Substitutions in a minibinder against an Arsenicicoccus SRPBCC family protein

The target is an SRPBCC family protein from Arsenicicoccus.

Target sequence: MHELPGTVSHDDGLTLTVTRDLSIPVEELWSWITEPDRTAQWYGPWSGDGRVGATVQVTMTSEEGSPTMGMRITECSPPHRLGLASEAPPPFAWPLALQCAKSEGGSSITLHHTQIPAEMSLGDIGPGWEFYLDHLVCAIEGREAPPFEDYVQDLAEPYASHA

Starting binder sequence: MKENYSIDEIVELYEKGKIDLKEFMYLIEEYAQRHLEKGRPSMTLSSAVSYLYKMDKNLSEKEKKEILEFIVKILKKSR

Co-folded model of the target and the binder:
Amino acid sequence: MHELPGTVSHDDGLTLTVTRDLSIPVEELWSWITEPDRTAQWYGPWSGDGRVGATVQVTMTSEEGSPTMGMRITECSPPHRLGLASEAPPPFAWPLALQCAKSEGGSSITLHHTQIPAEMSLGDIGPGWEFYLDHLVCAIEGREAPPFEDYVQDLAEPYASHA
Amino acid sequence: MKENYSIDEIVELYEKGKIDLKEFMYLIEEYAQRHLEKGRPSMTLSSAVSYLYKMDKNLSEKEKKEILEFIVKILKKSR
């Protein structure tokens, strides 16, 4: 199942915003983005000191090559906000925020990927975040998400044309 | 046409100007097909290669080297 494409805003670069609704309480959703054995089920496990200002090591087991990347924790306000940035070269530093909110149906999560260079193709980025957030939802619900190829087929061109 | 270049060889050929960026992209794809698990998301790799392609003439030599080293890191398996 594919959600509608996320939203793209144009400021000093691009910001991609993707949102999903969930039926679990916000405190439980928070555990799915912060506990390594849960993040392993949709994105990858991590290790290290999970404090603001510290860098954790994330093994992105779903990505080709299973790279391990340092991710600096820039904000942490349980159960609502986790901010991250990678230690990759500057165009790939990927300032990220995950915002968790209580909702009438349970909770919602919003990913913000900010400061994307305008020259970068969102067709290479948008389908990936849609895929990962669907995998989070499916892991929580105990079901399987569609394969990555479906996201590329359906979303790469729509995302590429937003830029 | 040579076959089965290592990732380090591909980067060296590009840095020395022996292949252009289009050929670099072809060789990276061929390397990935031989050495990486198919069907996995390639968001990080694809964005890095596409950015290098689009910005090659606008990047400093230092910036290109950093991106090339990042691509190598992605293609090597984590331990």

All structures and outcomes here are computed predictions, not measurements.

Trial 1. The starting binder, our first template, receives histidine in place of Pro41 and valine in place of Tyr51. Loop residue Pro41 touches target Ser62, Phe131 and Phe148, while Tyr51, in helix 3, touches target Pro91, Phe92 and Met120. Would this tighten or loosen the predicted grip? Result: Loosen it greatly. No reliable binding arrangement emerges, perhaps partly because valine cannot span the hydrophobic patch that tyrosine covers.

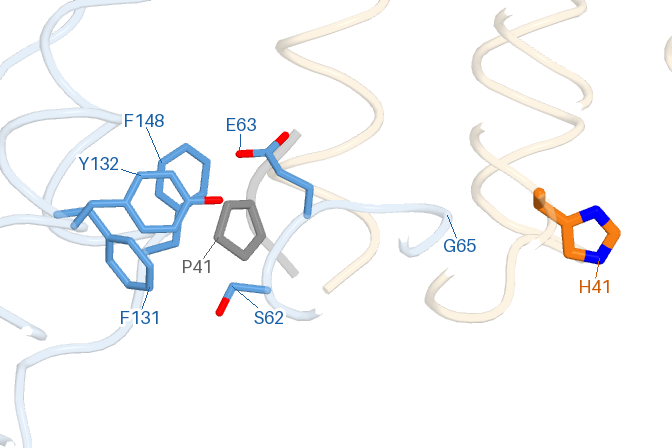
Histidine (orange) in place of Pro41 (gray), overlaid on the template's pose, with target residues including Phe131 and Phe148 in blue. Only one of the repeated predictions is pictured each time, with dashes for its possible hydrogen bonds; some don't hold up in repeat predictions, and the text doesn't count them.

Trial 2. Take phenylalanine in place of Pro41, beside target Phe131 and Phe148, and tyrosine in place of Met55, which meets target Glu119 from helix 3. Is this a predicted downgrade? Result: Yes, a large one. The binder has no dependable placement, so contacts cannot show which substitution is responsible.

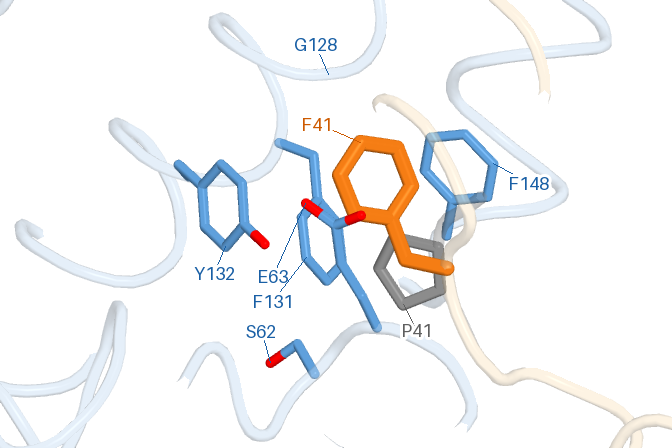
Phenylalanine in place of Pro41, with target Phe131, Tyr132 and Phe148.

Trial 3. Suppose the binder has aspartate in place of the same Pro41 and arginine in place of Lys73, which grazes target Thr68 from helix 4. Is a poorer binder expected? Result: Yes, a poorer one. Asp41 keeps only target Phe148, and Arg73 makes no lasting contact. A carboxylate probably suits this aromatic patch badly.

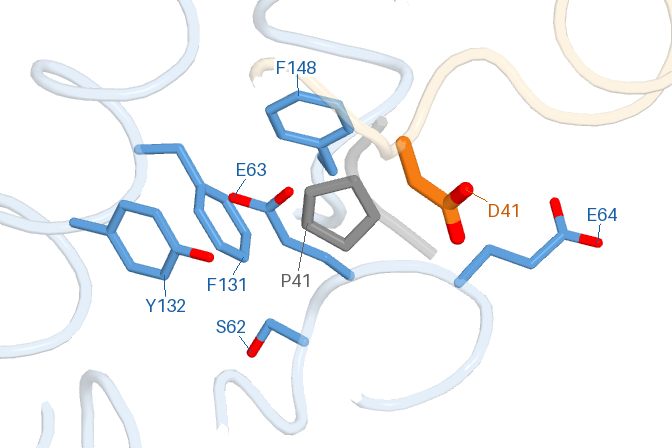
Aspartate in place of Pro41, with target Glu64, Phe131 and Phe148.

Trial 4. Consider isoleucine in place of Leu36, which rests on target Glu64 from helix 2, and aspartate in place of Lys77, which skims target Gly65 from helix 4. Is predicted affinity gained or lost? Result: It is lost. Ile36 keeps its partner and Asp77 meets target Pro67, so the contacts do not explain the decline.

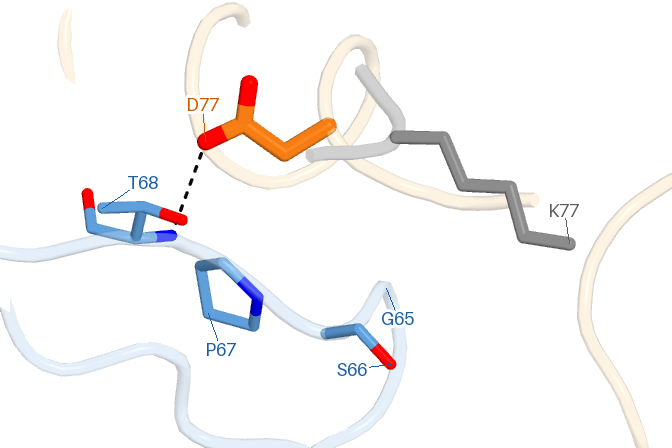
Aspartate in place of Lys77, with target Gly65, Pro67 and Thr68.

Trial 5. Binder loop residue Arg40 hydrogen-bonds to target Ser66 and the Thr61 and Glu63 backbones. Phe70, in helix 4, lies against target Met69, Ala88, Pro89 and Phe92. What is the computed verdict on aspartate in place of Arg40 and leucine in place of Phe70? Result: Unfavorable, with far weaker predicted binding. The complex becomes uncertain, plausibly because aspartate lacks arginine's reach and hydrogen-bond donors, and leucine covers less surface.

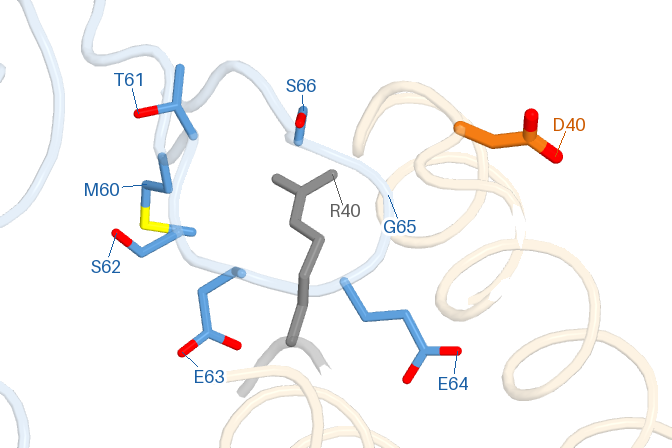
Aspartate in place of Arg40, overlaid on the template's pose, with target Thr61, Glu63 and Ser66.

Trial 6. Binder Ser47, in helix 3, brushes target Trp94 and its neighbors, and Ser78, in helix 4, brushes target Gly65. Should asparagine in place of Ser47 and lysine in place of Ser78 improve, impair or maintain modelled binding? Result: Likely impair it. Neither gains a firm contact, and binder Ser46 leaves target Asp124, which may contribute.

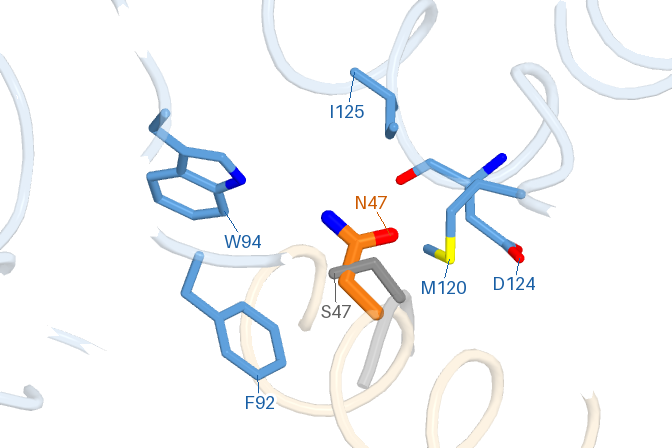
Asparagine in place of Ser47, with target Trp94, Met120 and Asp124.

Trial 7. In helix 3, Leu45 grazes target Glu64 and Ala48 sits against target Phe92. Would lysine in place of Leu45 and tryptophan in place of Ala48 tighten or loosen the modelled grip? Result: Loosen it sharply. No convincing complex forms; tryptophan may be too bulky where a methyl group fits.

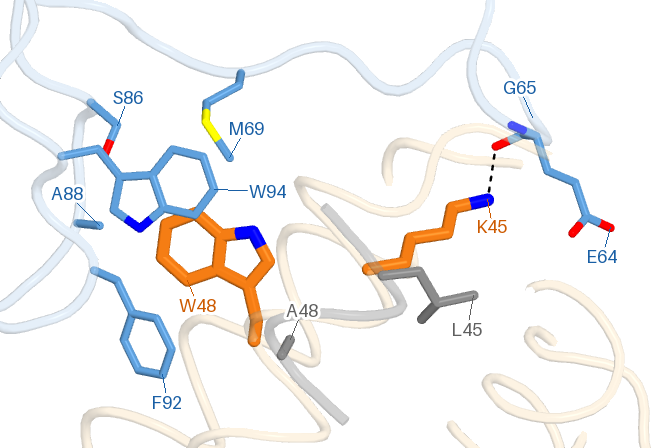
Tryptophan in place of Ala48 and lysine in place of Leu45, with target Glu64, Phe92 and Trp94.

Trial 8. Take alanine in place of the same Leu45 and glutamine in place of Lys54, which hydrogen-bonds from helix 3 to the target's Glu119 backbone. Should this count as a predicted downgrade? Result: Yes, a severe one. The binder's placement is unresolved. Glutamine may miss that bond, or alanine may weaken the binder's own packing.

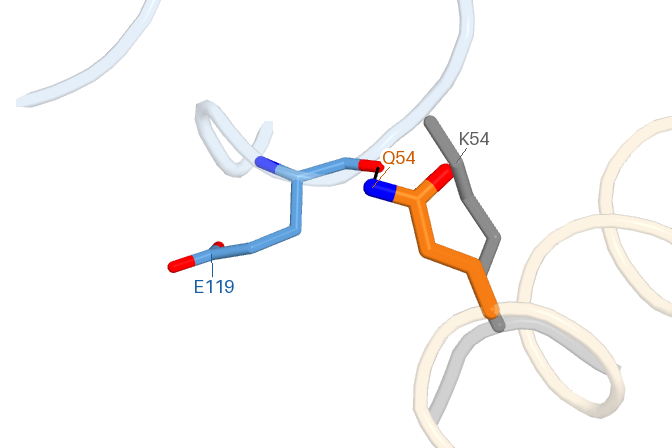
Glutamine in place of Lys54, with target Glu119.

Trial 9. Suppose phenylalanine stands in place of both Leu45, near target Glu64, and Ile67, which meets target Phe92 from helix 4. Is the binder predicted to be poorer? Result: Yes, much poorer. It finds no trustworthy position, possibly because the added rings crowd its helices.

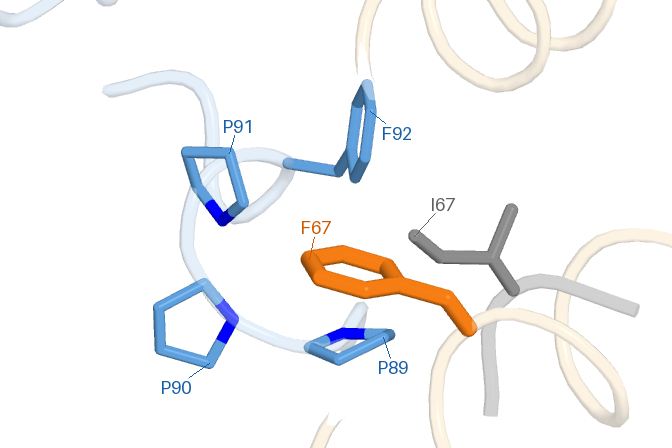
Phenylalanine in place of Ile67, with target Pro89, Pro91 and Phe92.

Trial 10. Consider isoleucine in place of Pro41, at the target's aromatic patch, and tyrosine in place of Ser46, which touches target Asp124 from helix 3. Does the variant gain or lose predicted affinity? Result: It loses some. Tyr46 keeps its partner and Ile41 adds target Glu63 and Tyr132. Binder Arg40 gains a salt bridge to target Glu64 but loses hydrogen bonds to Thr61 and Ser66, perhaps a poor exchange.

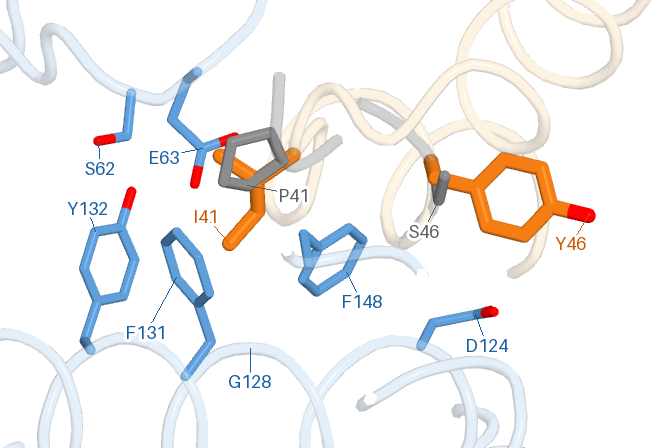
Isoleucine in place of Pro41 and tyrosine in place of Ser46, with target Asp124, Phe131 and Tyr132.

Trial 11. What is the predicted verdict on proline in place of Ser47, lightly touching target Trp94, and asparagine in place of Lys54, bonded to target Glu119? Result: Unfavorable, with weaker binding expected. Pro47 settles against target Trp94, but Asn54 loses contact and binder Thr44 loses its backbone bond to target Glu63. Asparagine is probably too short, and proline may distort the helix.

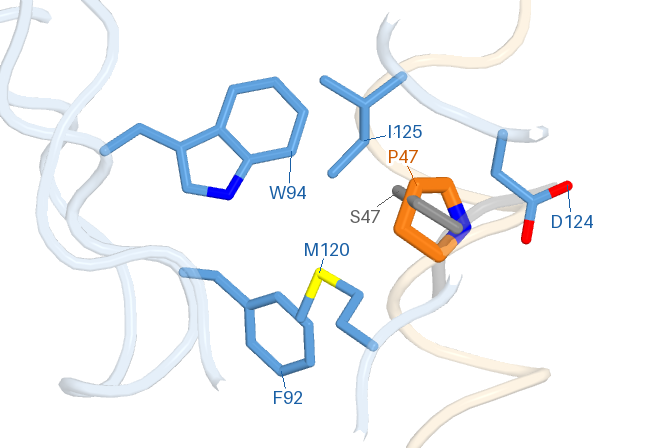
Proline in place of Ser47, with target Phe92, Trp94 and Asp124.

Trial 12. Take asparagine in place of Leu36, against target Glu64, and tyrosine in place of Pro41, against target Phe131 and Phe148. Does this improve, impair or maintain predicted binding? Result: Likely impairs it. Both new residues touch only target Glu64, and binder Arg40 loses hydrogen bonds. Leaving the aromatic patch uncovered may be the cost.

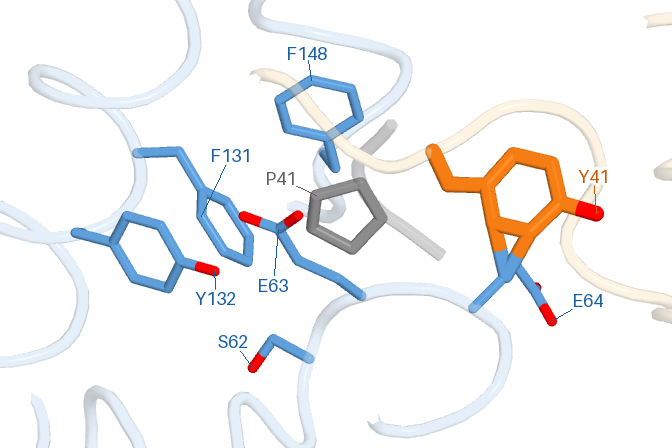
Tyrosine in place of Pro41, with target Glu64, Phe131 and Phe148.

Trial 13. In helix 3, Ala48 touches target Phe92 and Ser50 hydrogen-bonds to target Asp124. Would leucine in place of Ala48 and isoleucine in place of Ser50 tighten or loosen the predicted grip? Result: Loosen it greatly. No clear binding mode remains. Isoleucine lacks serine's hydroxyl, and leucine may overfill alanine's space.

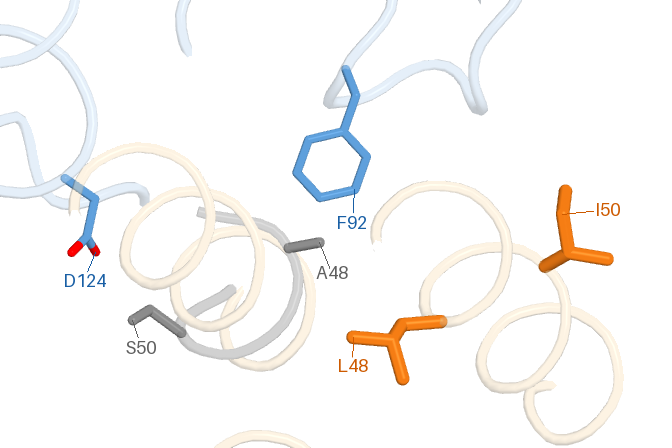
Isoleucine in place of Ser50 and leucine in place of Ala48, overlaid on the template's pose, with target Phe92 and Asp124.

Trial 14. Consider leucine in place of Tyr51, which covers target Pro91, Phe92 and Met120, and methionine in place of Ile74, which skims target Glu64, Gly65 and Pro67 from helix 4. Is a downgrade expected? Result: Yes, a large one. The complex is again uncertain. As with valine, losing the Tyr51 ring may matter, though neither trial isolates it.

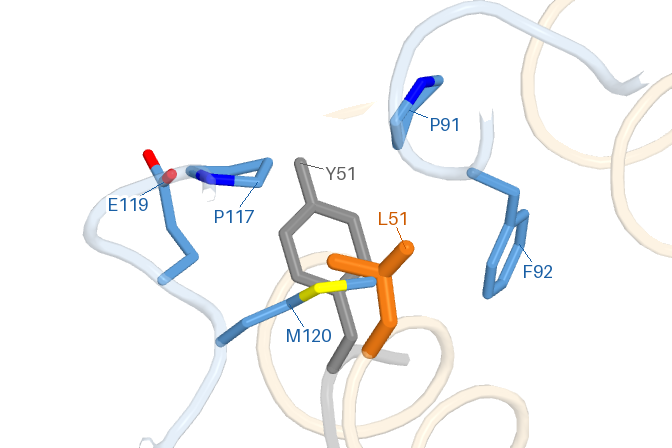
Leucine in place of Tyr51, with target Pro91, Phe92 and Met120.

Trial 15. Suppose the binder has phenylalanine in place of Pro41, at the aromatic patch, and tyrosine in place of Thr44, which hydrogen-bonds to target Glu63 from helix 3. Is a poorer binder predicted? Result: No, a better one, and it becomes the template. Phe41 keeps proline's contacts, including a backbone bond with target Glu64, and adds target Glu63, Gly128 and Tyr132. Tyr44 exchanges threonine's bonds for packing against target Met60, Met69, Ser86 and Trp94, with a hydrogen bond to Ser86. Both rings probably bury hydrophobic surface. Phe41 also appears in trial 2, so the accompanying substitution evidently matters.

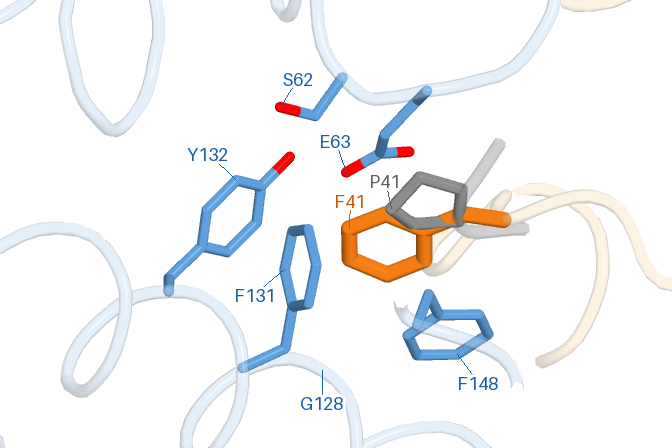
Phenylalanine in place of Pro41, with target Gly128, Phe131, Tyr132 and Phe148.

Trial 16. Met43, in helix 3, nestles among target Trp94, Ile125, Gly128, Trp129 and Tyr132, while binder Lys77 grazes target Gly65 through Thr68. With histidine in place of Met43 and serine in place of Lys77, is predicted affinity gained or lost? Result: It is gained, and both substitutions join the template. His43 retains most of the packing and hydrogen-bonds to the target's Ile125 backbone, while Ser77 bonds to the target's Thr68 backbone. Either new bond could explain the gain.

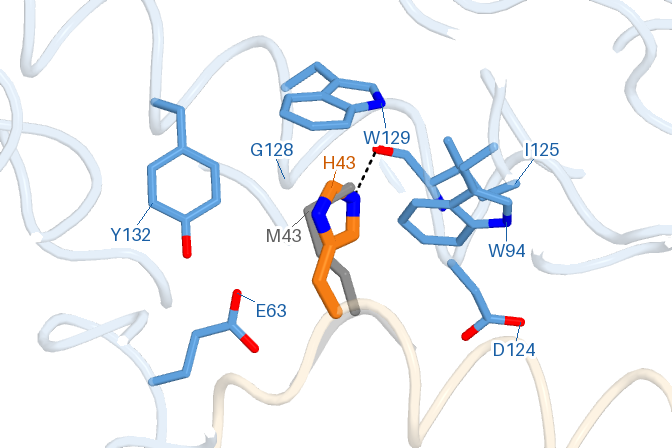
Histidine in place of Met43, with target Trp94, Ile125 and Trp129.

Trial 17. What is the computed verdict on phenylalanine in place of Tyr44, bonded to target Ser86, and isoleucine in place of Phe70, against target Met69, Ala88, Pro89 and Phe92? Result: Unfavorable, with much weaker binding expected. Phe44 gains target Phe92 but loses Met60 and Ser86, and Ile70 keeps only target Ala88. The missing hydroxyl and the missing ring may both contribute.

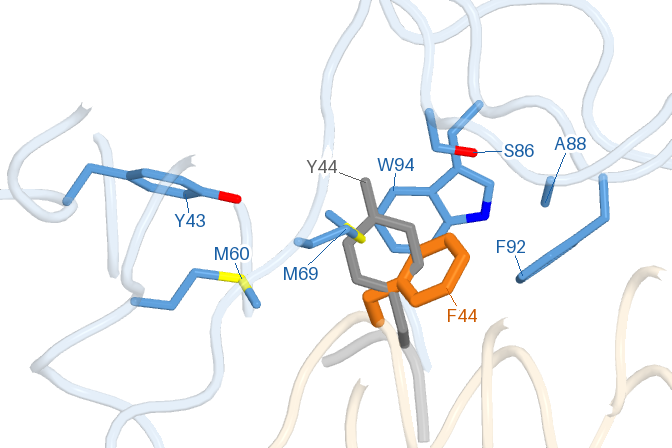
Phenylalanine in place of Tyr44, with target Met60, Met69, Ser86 and Trp94.

Trial 18. Take phenylalanine in place of Leu36, now without a stable target contact, and glycine in place of Ser78, now against target Gly65. Does this improve, impair or maintain modelled binding? Result: Likely impairs it. Phe36 takes over target Glu64 from binder His35, and Gly78 hardly reaches the target. A nonpolar ring may suit glutamate poorly, and glycine may fray the helix end.

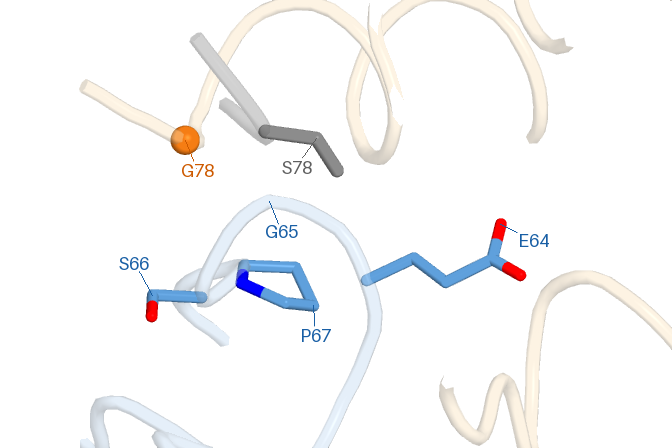
Glycine in place of Ser78, with target Gly65, Ser66 and Pro67.

The best design is that of trial 16, carrying Phe41, His43, Tyr44 and Ser77. It is predicted to bind far better than the start, with a confidently modelled interface.

Final binder sequence: MKENYSIDEIVELYEKGKIDLKEFMYLIEEYAQRHLEKGRFSHYLSSAVSYLYKMDKNLSEKEKKEILEFIVKILKSSR

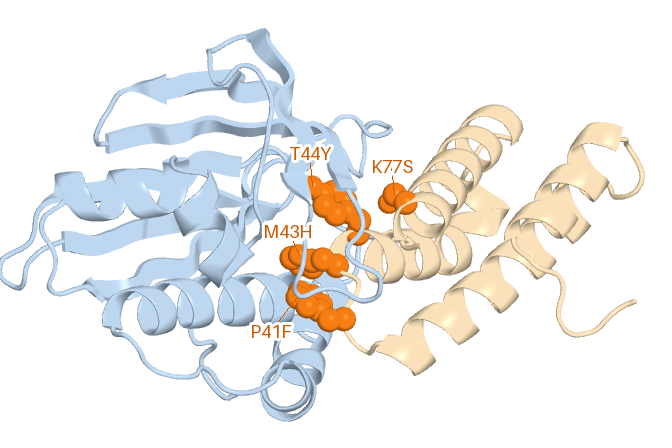
The final complex, with the target pale blue, the binder pale orange and side chains that differ from the start as orange spheres.

Because substitutions come in pairs, preferences at single positions are inferences. The predictions favor a binder with rings on the target's hydrophobic patches: Phe41 at target Phe131, Tyr132 and Phe148, Tyr44 at target Met60, Met69 and Trp94, and Tyr51 and Phe70 around target Phe92. They also favor hydrogen-bonding side chains, with binder His43, Lys54 and Ser77 reaching the target backbone, and Tyr44 and Ser50 reaching target Ser86 and Asp124, respectively. On the binder, they argue against aspartate at 40 or 41, bulk at 48, aliphatic replacements at 51 or 70, shorter side chains at 54, and replacing Leu45, even though it scarcely meets the target.